Client: The target is the thiamine biosynthesis protein ThiS from Filimonas: MQVQINHQSFSLPEGQPASVTQLLQQAGFTGQTGIALAVNNKVVPRHLWPFHLLQQGDSITLISATQGG

The starting nanobody is: QVQLVESGGGLVQAGGSLRLSCAASGRTISTYTMGWFRQAPGKEREIVGAIFVLSGITYYADSVRGRVTISRDYAQNTVYLQMNSLKPEDTAVYYCAAGKDVNILGVRQESKYDYWGQGTQVTVSS

Modelled complex:
Amino acid sequence: MQVQINHQSFSLPEGQPASVTQLLQQAGFTGQTGIALAVNNKVVPRHLWPFHLLQQGDSITLISATQGG
Amino acid sequence: QVQLVESGGGLVQAGGSLRLSCAASGRTISTYTMGWFRQAPGKEREIVGAIFVLSGITYYADSVRGRVTISRDYAQNTVYLQMNSLKPEDTAVYYCAAGKDVNILGVRQESKYDYWGQGTQVTVSS
Repeated sequence: MQVQINHQSFSLPEGQPASVTQLLQQAGFTGQTGIALAVNNKVVPRHLWPFHLLQQGDSITLISATQGG
Repeated sequence: QVQLVESGGGLVQAGGSLRLSCAASGRTISTYTMGWFRQAPGKEREIVGAIFVLSGITYYADSVRGRVTISRDYAQNTVYLQMNSLKPEDTAVYYCAAGKDVNILGVRQESKYDYWGQGTQVTVSS
């Protein structure tokens, strides 16, 4: 499955669907705070990340908060 | 400590294929992000692609998109860069790098990679 993250293409080897939480854990965001996330230009609240399933061609925007880096 | 040794470089005809290897020793790379970088003469070093070894998530720079594949072999503690449809502009020294705290936002940043190999020369003749 391929997704865009901040306009860069990433390949996810696992079968569909995969959750936002799984993506973040698998891509090095373990325990991090201060991250905002949108999928296809719609903000996904943090409490919904475990339930939001990614689909082929999804466009993900990650924004790191300025207060912590 | 992680030691990285690249191999598989050489001279190849345009349109040809080449597979580079990055053998790691000292520690298993399973929890690392492994990046492939290259530096052409007179240019800054640039990312070619990366793999989050544990998950298998891969990233490829636009300049090589569709022509390269990064894979891993846990038992050999090795990652590979398969390059197809090579062009003269792919001529560069190719470096393997490893970083433990690399995430999607930092995958392209050389400063996030703690260990580097010596580089292997790839030359693509026209």

Consultant: Every structure and binding outcome here comes from a model, and none is a measurement.

Client: Numbering each chain sequentially, is F52M+Y59E in the binder's CDR2 bad news for binding?

Consultant: Yes, the prediction is bad news, with no reliable pose. In the baseline, our best design so far, F52 rests on target A27, while Y59 hydrogen-bonds to target Q8 and lies against Q8 and F10. Glutamate replaces that ring with a charge, probably a poor partner for F10, though either swap could be responsible.

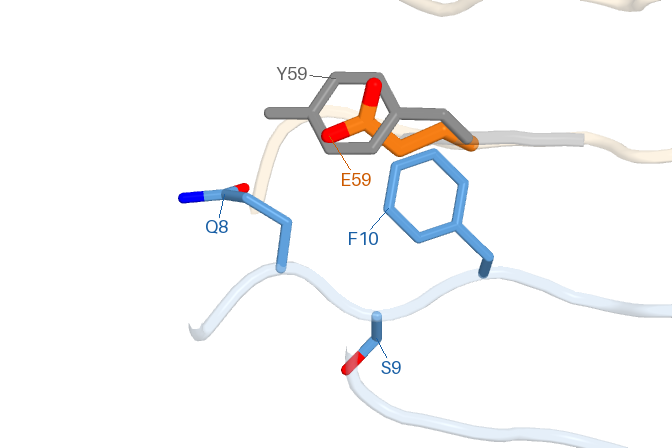
Y59E near target Q8, S9 and F10, with the old side chain gray, the new one orange and target residues blue. Only one of the repeated predictions is pictured each time, with dashes for its possible hydrogen bonds; the description keeps to bonds found in a majority of the models.

Client: Is binding enhanced by the F52I+R108W variant?

Consultant: No, predicted binding is essentially unaltered, so the baseline stays. Isoleucine keeps the contact with target A27, suggesting that position 52 can manage without a ring. In CDR3, tryptophan leans on target Q8, which arginine only grazes, but the pair brings no net gain.

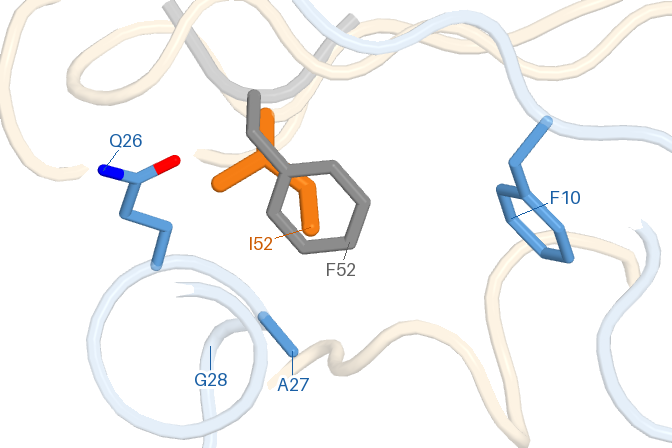
F52I beside target F10, Q26, A27 and G28.

Client: Does F52N+I104M weaken binding?

Consultant: Yes, the model says it does, and it cannot place the binder reliably. Baseline I104, in CDR3, sits among target I5, F10, A27 and F29 and forms a backbone hydrogen bond with A27. Flexible methionine may fit this hydrophobic patch less well, or polar asparagine may be a poor cover for A27's methyl group.

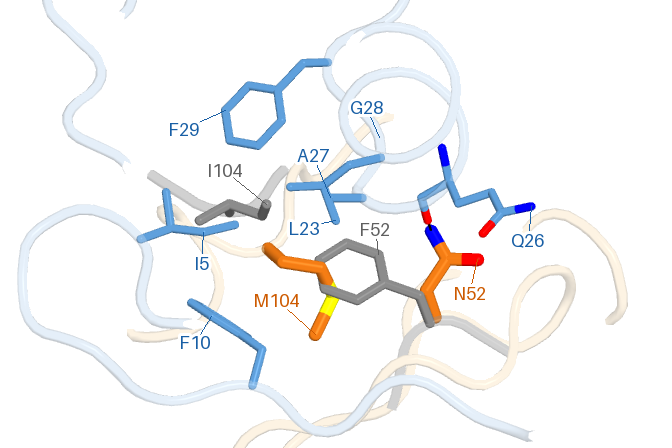
I104M and F52N with target I5, F10, A27 and F29.

Client: Is F52Y+N103S+L105I an upgrade over the baseline?

Consultant: No, it's a predicted downgrade. Tyrosine still meets target A27, and I105 keeps leucine's partners, target F29 and L62. At 103, asparagine touches target G28 and F29, while the shorter serine reaches only F29. That loss may matter, but it isn't tested alone.

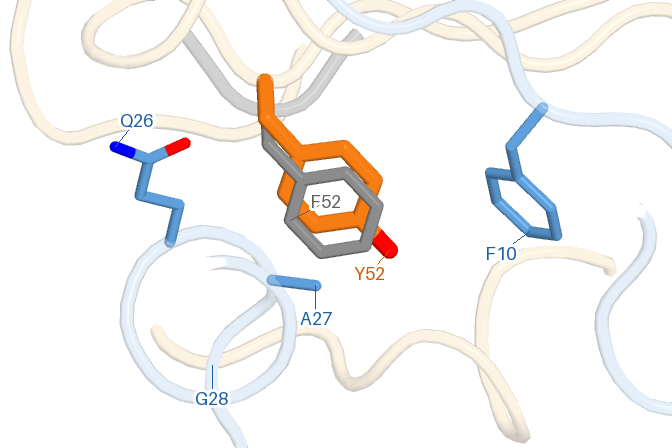
F52Y beside target F10, Q26, A27 and G28.

Client: True or false: S55N+Y59R+R108M would cost the binder some binding.

Consultant: True, a great deal is lost in the prediction, and no credible pose emerges. Baseline S55 nestles against target Q26 and hydrogen-bonds to its backbone, an arrangement the larger asparagine may not reproduce. Arginine also removes the ring at 59 that lies on target Q8 and F10. R108 only brushes Q8, so it has less to lose.

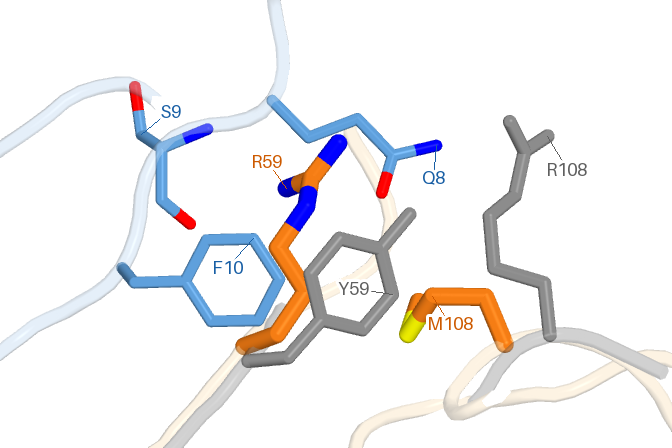
Y59R and R108M near target Q8, S9 and F10.

Client: Is G56P+V102Y+L105I bad news?

Consultant: Yes, very bad news in the model, which finds no dependable pose. Binder G56 just skims target S11 and P13, and V102 skims target A27 and G28. Proline could distort the CDR2 turn, tyrosine could crowd the interface, and isoleucine reshapes the side chain facing target F29 and L62. These possibilities can't be separated.

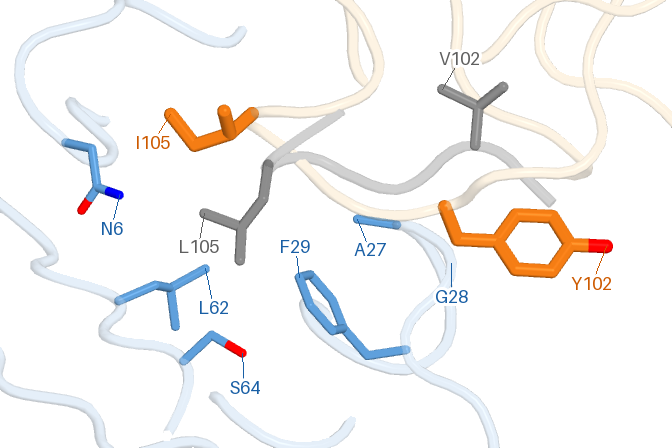
L105I and V102Y laid onto the baseline's pose, near target A27, G28, F29 and L62.

Client: Does L105F+R108G enhance binding?

Consultant: No, computed binding is diminished. Phenylalanine keeps target F29 and L62 and adds S64, while glycine gives up the light touch on target Q8. Nearby, binder I104 loses target F29 and binder V107 loses target F10. A bulkier ring or a looser backbone may shift CDR3, trading central hydrophobic contacts for a peripheral one.

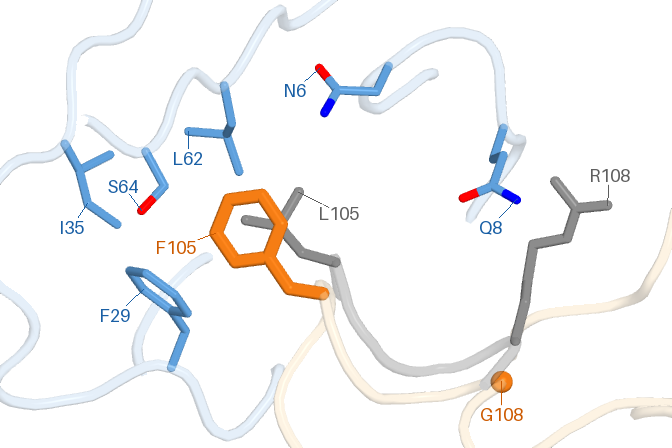
L105F and R108G with target Q8, F29, L62 and S64.

Client: Does G56F+Y59F weaken binding?

Consultant: Yes, sharply, according to the prediction, and the pose becomes uncertain. F59 keeps the ring but lacks the hydroxyl for hydrogen bonding to target Q8. F56 puts bulk near target S11 and P13, in a turn that may rely on glycine's flexibility. Either could do the damage.

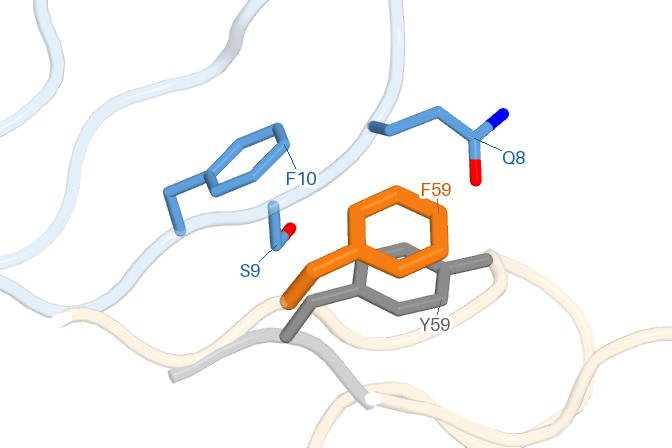
Y59F beside target Q8, S9 and F10.

Client: Would S55M+I57M+L105I be an upgrade?

Consultant: No, it's modelled as a downgrade, without a trustworthy pose. Baseline I57 fits against target F10, L12 and Q26, and methionine is a floppier substitute. M55 gives up the hydroxyl suited to target Q26's backbone. With 105 changing too, I can only suspect that this part of CDR2 prefers compact side chains.

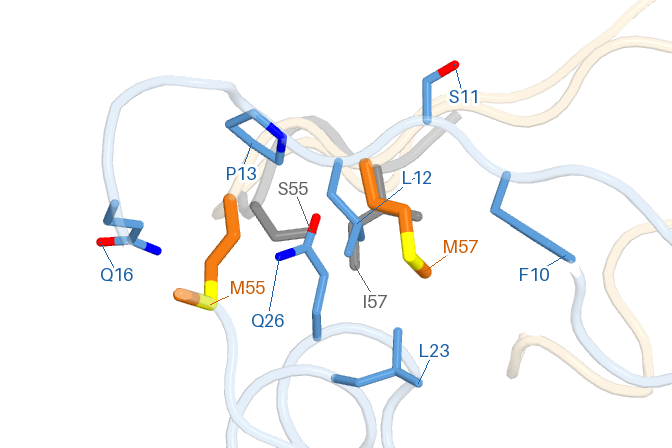
I57M and S55M with target F10, L12, P13 and Q26.

Client: True or false: F52Y+I104T+L105V would cost binding.

Consultant: True, the predicted loss is large, and the model settles on no convincing pose. Threonine brings a hydroxyl into the hydrophobic patch of target I5, F10, A27 and F29, and valine shortens the reach toward target L62. Both plausibly weaken CDR3's grip, although tyrosine, replacing the ring over A27, may contribute.

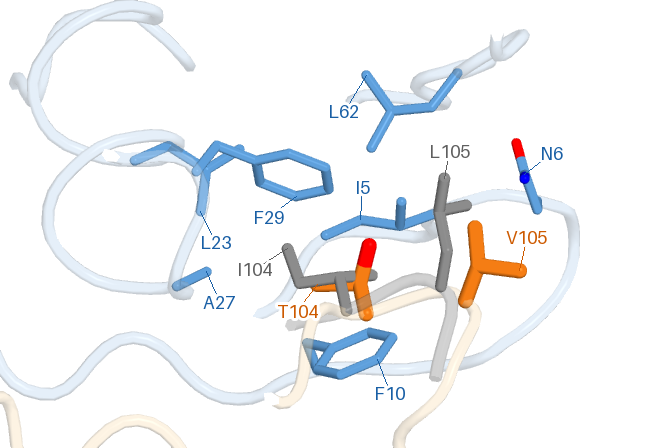
I104T and L105V laid onto the baseline's pose, near target I5, F10, F29 and L62.

Client: Is K100E+I104L bad news?

Consultant: No, the prediction is good news, and this becomes the baseline. L104 keeps target I5, F10, A27 and F29, preserves the backbone hydrogen bond and also reaches target L62. Leucine's hydrocarbon side chain seems well suited here. Position 100 has no lasting target contact before or after, but its charge reversal could still help indirectly.

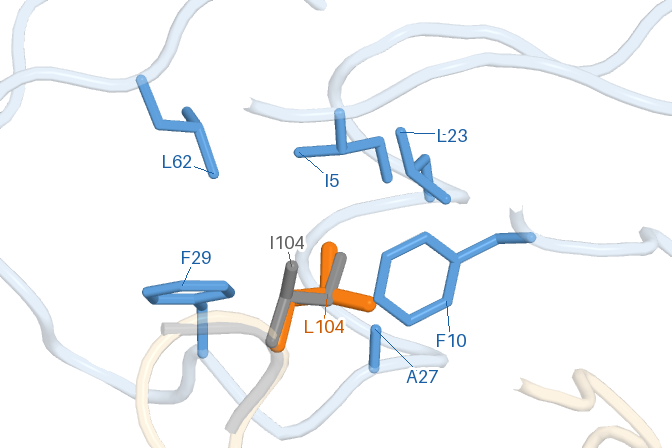
I104L among target I5, F10, A27, F29 and L62.

Client: Is binding enhanced by T28S+T33V+L104V?

Consultant: Yes, enhanced in the model, so all three swaps carry forward. V104 lets go of target L62 but keeps the rest of the patch and the backbone bond, while binder I57 gains target A27. Reaching L62 from 104 therefore looks dispensable, and the smaller valine may let CDR2 settle closer. The CDR1 positions, 28 and 33, make no sustained target contact either way, and their share is unknown.

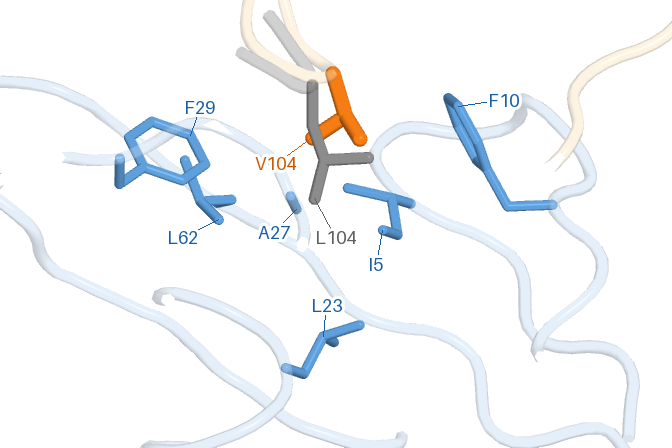
L104V among target I5, F10, A27, F29 and L62.

Client: Does L54R+D101G weaken binding?

Consultant: No, it's predicted to strengthen it, making this the new baseline. Position 54 in CDR2 has no persistent target contact as leucine or arginine. In CDR3, D101 has none either, and glycine only grazes target G28. The contacts don't explain the gain, though altered charge or loop shape might.

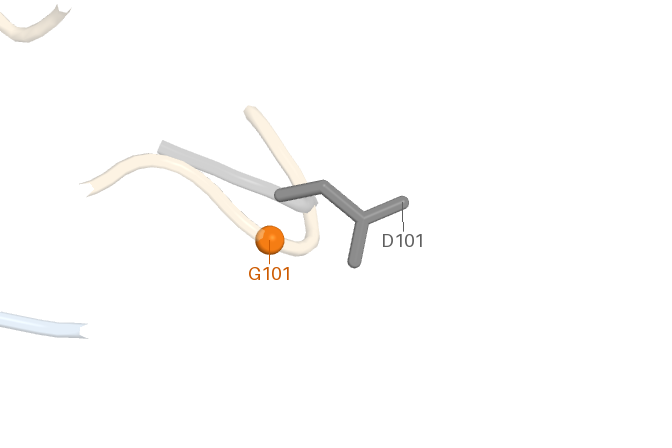
D101G, with no target residue close enough to be drawn.

Client: Is G56V+L105I+V107Y an upgrade?

Consultant: No, a computed downgrade. Baseline L105 now touches target F29, L62 and Q67, whereas isoleucine keeps only F29. Like the residues they replace, V56 skims target S11 and P13, and Y107 rests on target F10. Every variant containing L105I so far is predicted worse, which suggests leucine's shape matters, but the swap never comes alone.

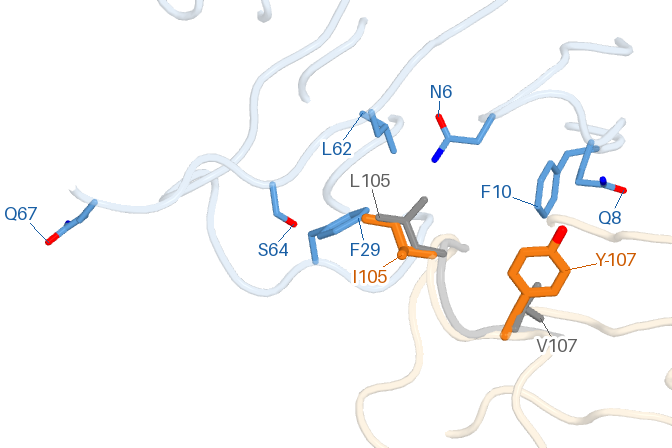
L105I and V107Y with target F10, F29, L62 and Q67.

Client: True or false: M34V+I57V would cost binding.

Consultant: False, predicted binding is retained at about the same level, and the baseline stands. V57 holds target F10, L12 and Q26 but loses A27. Position 34 in CDR1 has no stable target contact in either form. A slightly smaller branched side chain seems acceptable at 57.

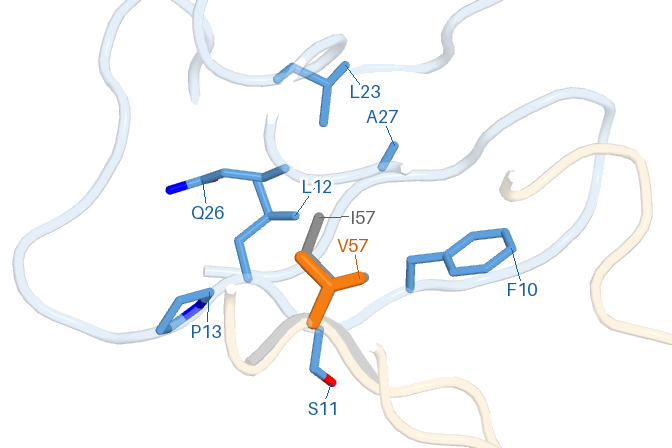
I57V beside target F10, L12, Q26 and A27.

Client: Is I57W+V104Y+R108T bad news?

Consultant: Yes, the modelled drop is severe, with no reliable pose. Binder I57 and V104 both sit against target F10 and A27, so large rings at both positions probably overcrowd that surface. Threonine also shortens the side chain at 108, which in this baseline leans on target Q8.

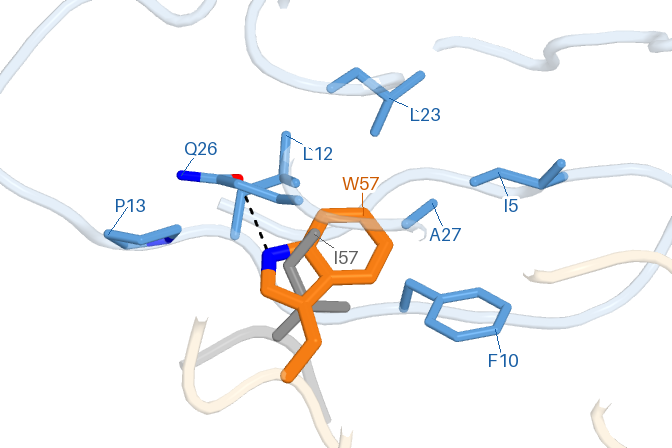
I57W near target F10, L12, Q26 and A27.

Client: Which design comes out best overall?

Consultant: The one carrying T28S+T33V+L54R+K100E+D101G+I104V. It is predicted to bind far better than the start, with moderate confidence in the interface.

Its sequence is: QVQLVESGGGLVQAGGSLRLSCAASGRSISTYVMGWFRQAPGKEREIVGAIFVRSGITYYADSVRGRVTISRDYAQNTVYLQMNSLKPEDTAVYYCAAGEGVNVLGVRQESKYDYWGQGTQVTVSS

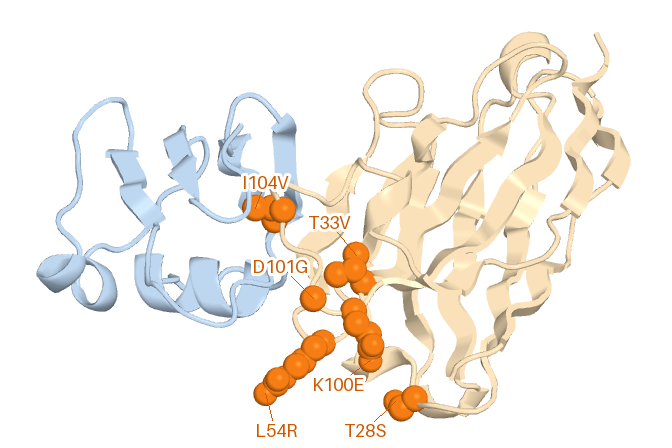
The whole final complex, with the target pale blue, the binder pale orange and side chains that differ from the start as orange spheres.

Client: What does this target want from a binder?

Consultant: The predictions favor branched hydrophobic side chains around target F10, A27 and F29. In CDR3, that means valine or leucine at 104, with a backbone hydrogen bond to A27, and leucine at 105 against F29, L62 and Q67. Binder N103, V107 and R108 flank them, meeting target G28 and F29, F10, and Q8, respectively.

In CDR2, they favor phenylalanine or isoleucine at 52 over target A27, and isoleucine or valine at 57 against target F10, L12 and Q26. Hydrogen bonds complete the interface: binder S55 to Q26's backbone, T58 backbone to backbone with target S11, and Y59 to target Q8.

The predictions lean against replacing binder S55, G56, Y59 or L105, against large rings or methionine at 57 and 104, and against a polar residue at 104. All of that rests on combined swaps, so each warning is an inference. Positions with little direct contact also deserve attention, since every predicted gain includes a swap at such a site.